# Reading a nanobody's interface with a globin, swap by swap

The target is a globin family profile domain-containing protein, or possibly one domain of it: MKLSDLLSIHESLELAAERVDDLVPLVYERFFALRPDARALFGNDALGRGRMFNETLTMILECTQEVGYLEGIVEREVGDHREYGATLSMYESYFEAVVQAMQDAVGESWTPSHEESWRRQLKHLMSIVARHAQIADGPLNH

The starting binder is a nanobody: QVQLVESGGGLVQPGRSLRLSCAASGYDISLKPMAWYRQAPGKQRELVASIISKGRTRYADSVKGRFTISRDNGKNTVYLQMNSLKPEDTAVYYCNVKWLDYWGQGTQVTVSS

A model of the two together, with the target as the first chain:
Amino acid sequence: MKLSDLLSIHESLELAAERVDDLVPLVYERFFALRPDARALFGNDALGRGRMFNETLTMILECTQEVGYLEGIVEREVGDHREYGATLSMYESYFEAVVQAMQDAVGESWTPSHEESWRRQLKHLMSIVARHAQIADGPLNH
Amino acid sequence: QVQLVESGGGLVQPGRSLRLSCAASGYDISLKPMAWYRQAPGKQRELVASIISKGRTRYADSVKGRFTISRDNGKNTVYLQMNSLKPEDTAVYYCNVKWLDYWGQGTQVTVSS
């Protein structure tokens, strides 16, 4: 991860902390708009939603590979009947919601540099969660 | 390894004060937004106060004017001064590196006559 990406993401998170109390409602409002089916799966689990968001940001900023609460996407998709591509699509929608929520919170101060840095880091995170989704769905190694 | 350790909770009478401390180790908080949350039995965890690295603060409406968040970056510590405590403030109070999955274990505050 480039230092410039780290600094850009930290700047946007400081701006968000100054302007909103909680990013989680913003993230999940965007997520449910992109994926209405996720509302039934996640809508009644406020603790899980909060921890999943906190884990996502911790993984981005600290470069960790631990995916505790993010595995909940796989679990809630009822893995035995879901294709690997459909599971990845749910993660992609969640990460898109994170970018949109950050842009909502930062508002007028959101820059192309913020956008590029966030999207690069979330693309990297996609590779981590895709590996865990493949493991959780059994021997899907093709 | 990152640790956040809250202290300063206890049982107090309404109208009294407490000062909570959150000492961080394994993580430098000096450039990070920090927050206090609380969770009462049977309720969702809620934001109490936050402070950004430059010192600007935010407060829940229910605690404005009574609680003050502050930081001492030299001690890698965040504080919550809680004045004019009410029974409604009874909760476990948690320190958090804002937005991240770094939480303390919590300290119990009980306000009761």

The site includes a helical stretch of the target bearing His10, Leu13, Glu14, Ala17 and Glu18, an acidic loop of Val20, Asp21 and Asp22, and a second helical stretch from Asn54 to Glu62. Numbering runs sequentially along each chain, without an antibody scheme.

All structures and binding effects here come from computation, and none is measured. Each mutant is compared with the template, the best design up to that point.

## 1. Position 32

What happens with histidine in place of Lys32, in the binder's CDR1?

Result: Predicted binding is improved, and this mutant becomes the template. Both side chains rest against the target's His10, so the contacts leave the gain unexplained.

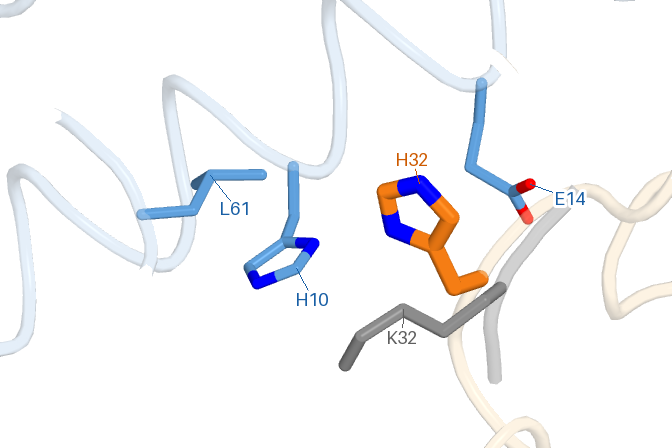
Histidine (orange) in place of Lys32 (gray), with the target's His10, Glu14 and Leu61 in blue. Each close-up shows one of several predicted models, with close polar atoms joined by dashes; the text follows the consensus of the predictions, so the two can differ.

## 2. Positions 50 and 102

How does the binder fare with glutamate in place of Ser50 in CDR2 and glutamine in place of Tyr102 in CDR3?

Result: Predicted affinity falls sharply, and no reliable pose emerges. In the template, Ser50 grazes the target's Ala17, while Tyr102 lies against its Thr58 and Glu62. Adding an acid near an acidic surface could hurt, as could losing the ring, but the pair cannot separate these effects.

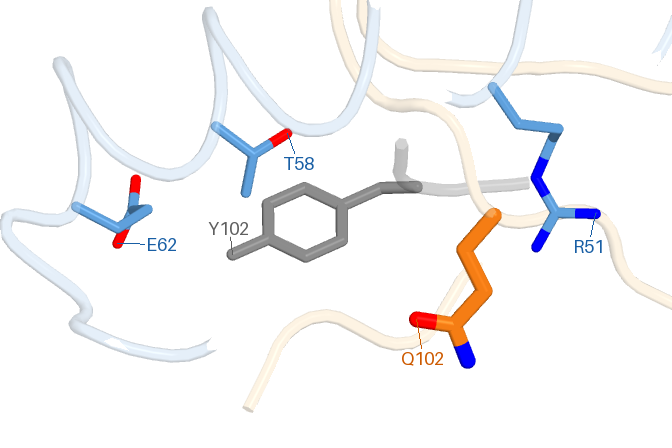
Glutamine in place of Tyr102, overlaid on the earlier pose, with the target's Arg51, Thr58 and Glu62.

## 3. Position 54

Does histidine in place of Lys54, in CDR2, make a difference?

Result: Predicted binding is essentially unchanged, and the template stays. Either residue only brushes the target's Glu14, which suggests that little depends on this side chain here.

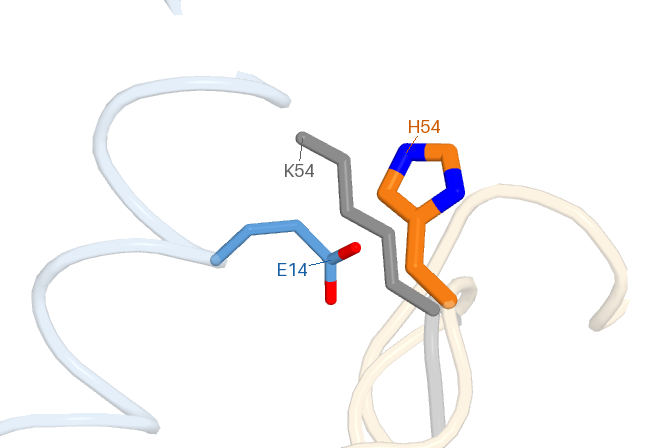
Histidine in place of Lys54, beside the target's Glu14.

## 4. Position 53

What about tyrosine in place of Ser53, also in CDR2?

Result: The predicted loss is large, and the mutant cannot be placed with confidence. Ser53 hydrogen-bonds to the target's Glu14 through both its backbone and its side chain. Tyrosine also has a hydroxyl, but carries it beyond a bulky ring, probably too far out to preserve this close fit.

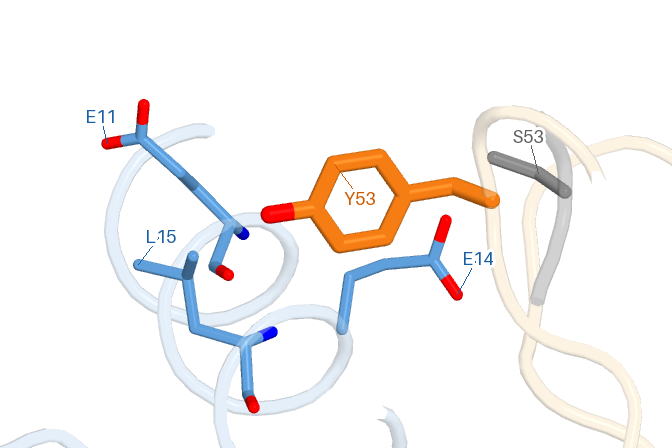
Tyrosine in place of Ser53, overlaid on the earlier pose, with the target's Glu11, Glu14 and Leu15.

## 5. Position 52

What follows from histidine in place of Ile52 in CDR2?

Result: Predicted binding is greatly reduced, with no dependable pose. Ile52 sits against the target's Ala17 and Glu18. A flat, polar ring is likely a poor substitute for a branched hydrocarbon over the alanine's methyl group.

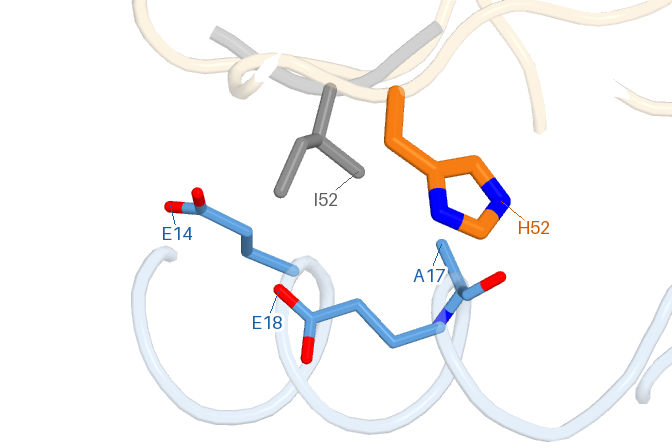
Histidine in place of Ile52, with the target's Glu14, Ala17 and Glu18.

## 6. Positions 98 and 102

Suppose CDR3 carries leucine in place of Lys98 and phenylalanine in place of Tyr102. What then?

Result: Predicted affinity decreases, so neither swap is kept. Lys98 hydrogen-bonds to the backbone of the target's Asp21, whereas leucine just reaches Ala17. Phenylalanine still covers the target's Thr58 but trades Glu62 for Cys63.

The binder's Trp99 also loses its hydrogen bond to the target's Leu13 backbone and its packing against Asp22 and Leu57. This mutant alone cannot apportion the loss between the swaps.

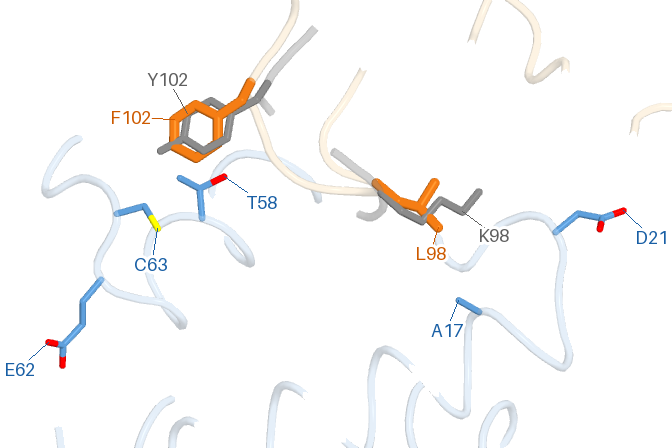
Leucine in place of Lys98 and phenylalanine in place of Tyr102, with the target's Ala17, Asp21, Thr58, Glu62 and Cys63.

## 7. Position 102

How does valine in place of Tyr102 compare?

Result: Predicted affinity drops steeply. Tyrosine spans the target's Thr58 and Glu62, while valine keeps no lasting contact with the target. Hydrophobicity alone seems insufficient here, and the ring's reach and breadth probably matter.

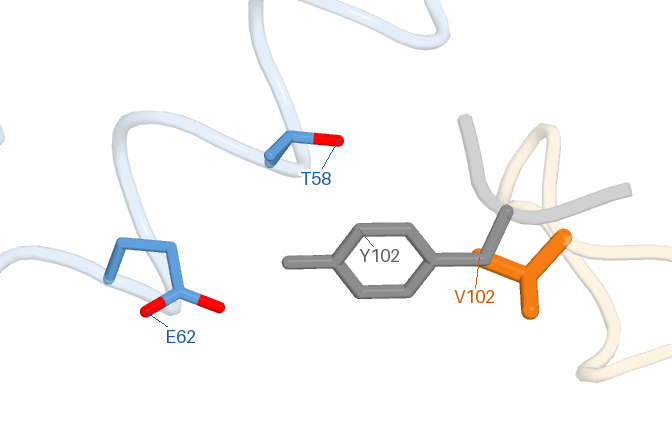
Valine in place of Tyr102, with the target's Thr58 and Glu62.

## 8. Position 101

What does glutamate in place of Asp101, in CDR3, do?

Result: There is a predicted gain, and Glu101 joins His32 in the template. Aspartate packs against the target's Asn54 and makes a backbone hydrogen bond to Thr58. Glutamate keeps both, adds a hydrogen bond to Asn54 and touches Glu55.

There are apparent costs: the target's Glu55 carries the same charge, and the binder's Trp99 gives up a backbone hydrogen bond to Asn54. The reach of one extra methylene plausibly outweighs them.

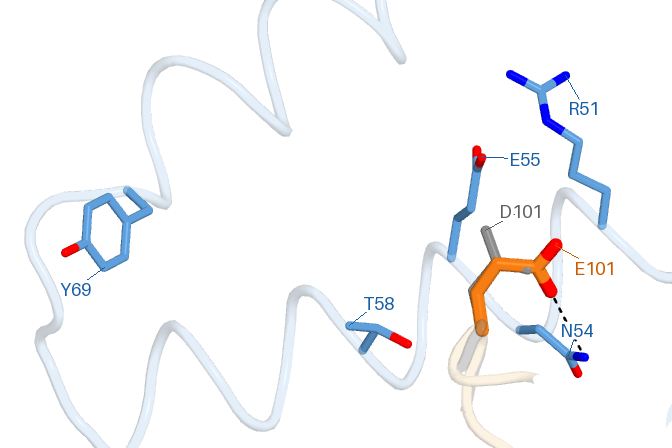
Glutamate in place of Asp101, with the target's Arg51, Asn54, Glu55, Thr58 and Tyr69.

## 9. Position 98

What is the effect of leucine in place of Lys98 on its own?

Result: Predicted binding is much reduced. The hydrogen bond to the target's Asp21 backbone again gives way to a glancing touch on Ala17. The binder's Ile52 comes off Ala17, and Trp99 loses its bond to the target's Leu13 and its contact with Val20.

Both Leu98 mutants disturb Trp99, suggesting that the lysine helps seat its neighbor. Their templates differ, so the milder loss in mutant 6 does not establish that phenylalanine compensates.

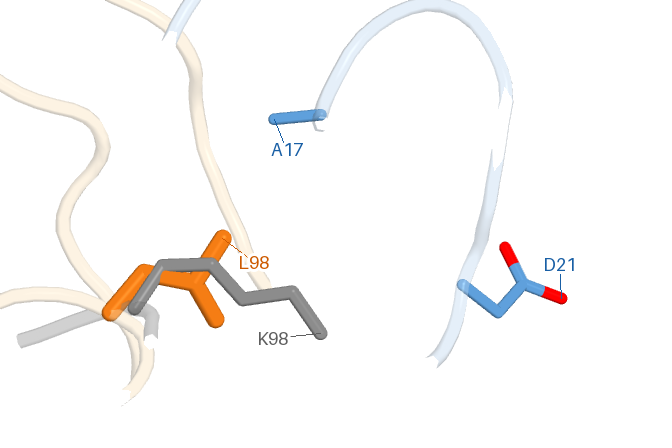
Leucine in place of Lys98, with the target's Ala17 and Asp21.

## 10. Position 33

Where does methionine in place of Pro33, in CDR1, leave the design?

Result: Predicted affinity holds about level, and proline stays. Both residues pack against the target's Glu14 and Ala17. Elsewhere, the binder's Tyr27 and Leu31 gain contacts while His32, Leu47 and Ile52 lose some, and these shifts may roughly cancel.

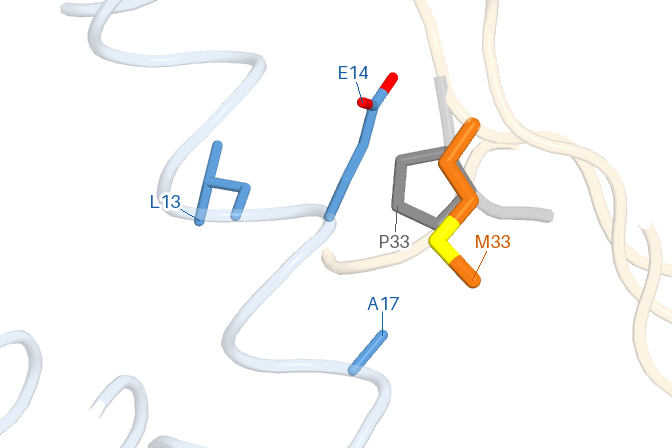
Methionine in place of Pro33, with the target's Leu13, Glu14 and Ala17.

## 11. Position 58

And tyrosine in place of Arg58, in CDR2?

Result: A large predicted loss follows, with no convincing pose. Arg58 forms a salt bridge with the target's Asp21, hydrogen-bonds to the Glu18 backbone and packs against that stretch. Tyrosine lacks both the charge and the several hydrogen-bond donors that seem to suit this acidic patch.

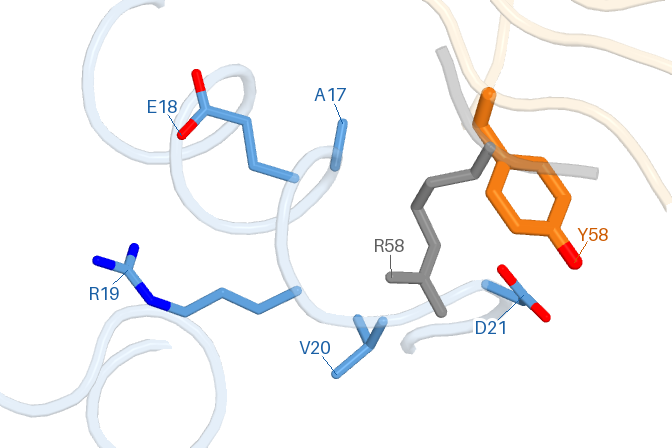
Tyrosine in place of Arg58, with the target's residues from Ala17 to Asp21.

## 12. Position 52

How does arginine in place of Ile52 turn out?

Result: Predicted affinity decreases substantially. In this template, isoleucine contacts the target's Glu14, Ala17 and Glu18. Arginine retains only Glu18 and forms no salt bridge, while the binder's His32 and Arg58 each lose a hydrogen bond.

Taken with the histidine mutant, this suggests that compact, nonpolar packing matters more here than matching the nearby charges.

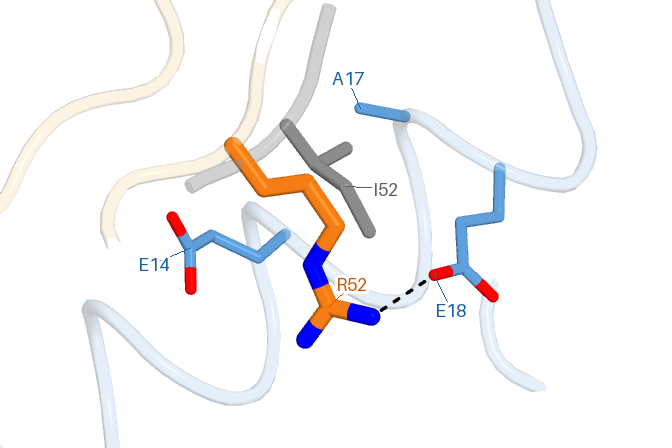
Arginine in place of Ile52, with the target's Glu14, Ala17 and Glu18.

## 13. Positions 32 and 56

What comes of serine in place of His32 in CDR1, together with threonine in place of Arg56 in CDR2?

Result: Predicted affinity rises, and both swaps enter the template. His32, which by now hydrogen-bonds to the target's His10 as well as packing against it, gives way to a serine that only skims His10 and Glu14. At binder position 56, a salt bridge to the target's Glu18 becomes a hydrogen bond, with packing retained.

These contacts do not readily account for the gain, and neither swap can be credited alone.

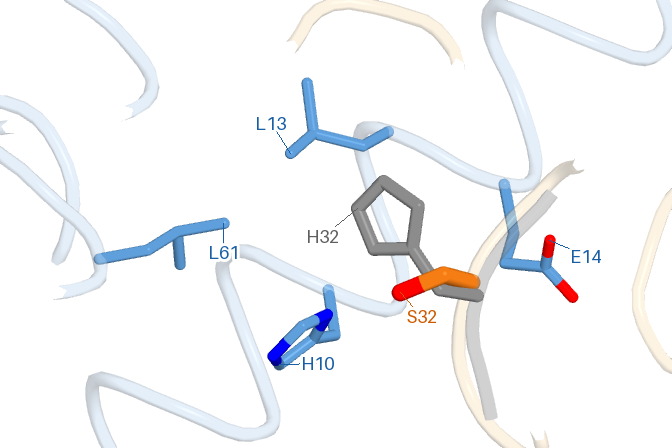
Serine in place of His32, with the target's His10, Leu13, Glu14 and Leu61.

## 14. Position 56

Does glutamine in place of Thr56 shift the balance?

Result: Predicted binding is about the same, so threonine remains. Glutamine still packs against the target's Glu18, though its hydrogen bond goes to that residue's backbone, and the binder's Arg58 no longer packs there. Either neutral polar side chain appears adequate.

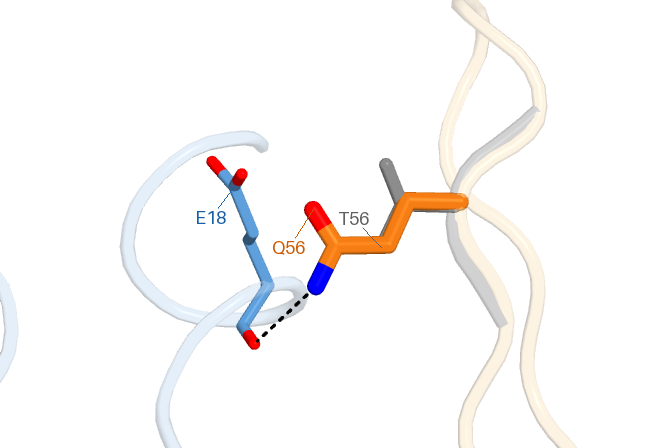
Glutamine in place of Thr56, beside the target's Glu18.

## 15. Position 99

What happens with asparagine in place of Trp99, in CDR3?

Result: Predicted affinity plunges, and the mutant has no trustworthy pose. Trp99 hydrogen-bonds to the target's Leu13 backbone and nestles among Leu13, Ala16, Ala17, the Val20 to Leu23 segment and Phe53. Asparagine can donate a hydrogen bond, but is presumably too small and polar to fill this largely hydrophobic pocket.

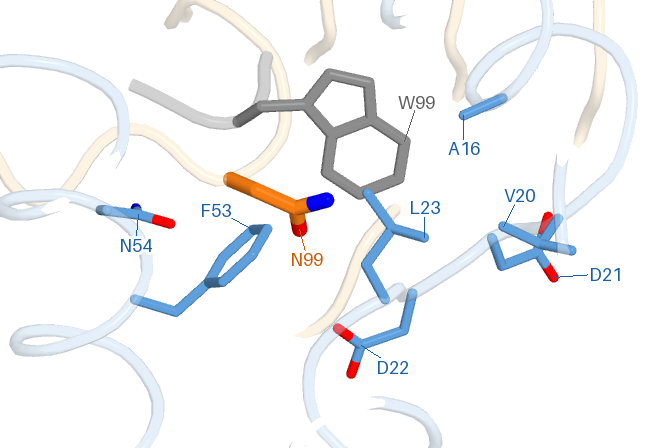
Asparagine in place of Trp99, overlaid on the earlier pose, with target residues including Ala16, Val20, Leu23 and Phe53.

## What the target asks of a binder

The best design overall is mutant 13, with serine in place of Lys32, threonine in place of Arg56 and glutamate in place of Asp101. Its predicted binding is greatly improved over the start, and its interface is modelled with confidence.

Its sequence is: QVQLVESGGGLVQPGRSLRLSCAASGYDISLSPMAWYRQAPGKQRELVASIISKGTTRYADSVKGRFTISRDNGKNTVYLQMNSLKPEDTAVYYCNVKWLEYWGQGTQVTVSS

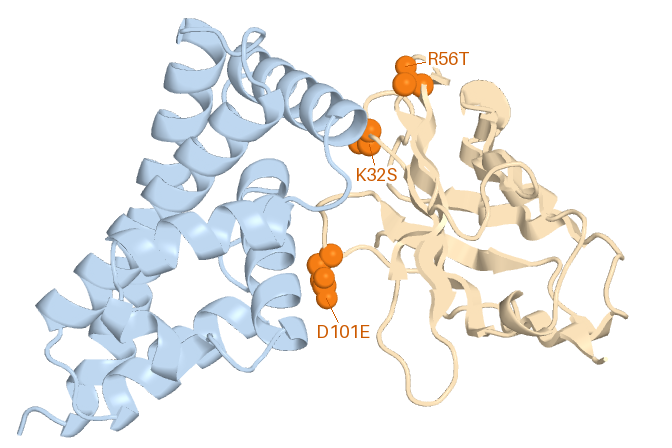
The final complex, with the target in pale blue, the binder in pale orange and the side chains that differ from the start as orange spheres.

In CDR3, the predictions favor a large aromatic at position 99 to fill the pocket, with Lys98 bonding to the target's Asp21 backbone. They also favor Glu101 reaching the target's Asn54, and Tyr102 lying across its Thr58 and Glu62.

In CDR2, they favor nonpolar Ile52 over the target's Ala17, small Ser53 bonding to its Glu14, and positive Arg58 paired with its Asp21. Binder positions 32, 33, 54 and 56 look more accommodating, with Ser32 and Thr56 supported only as a pair.

The predictions argue against bulk at binder position 53, polar or charged replacements at 52, removing the basic side chains at 58 or 98, and shrinking the aromatics at 99 or 102. Acidic as this site is, positive charge appears useful only where it fits.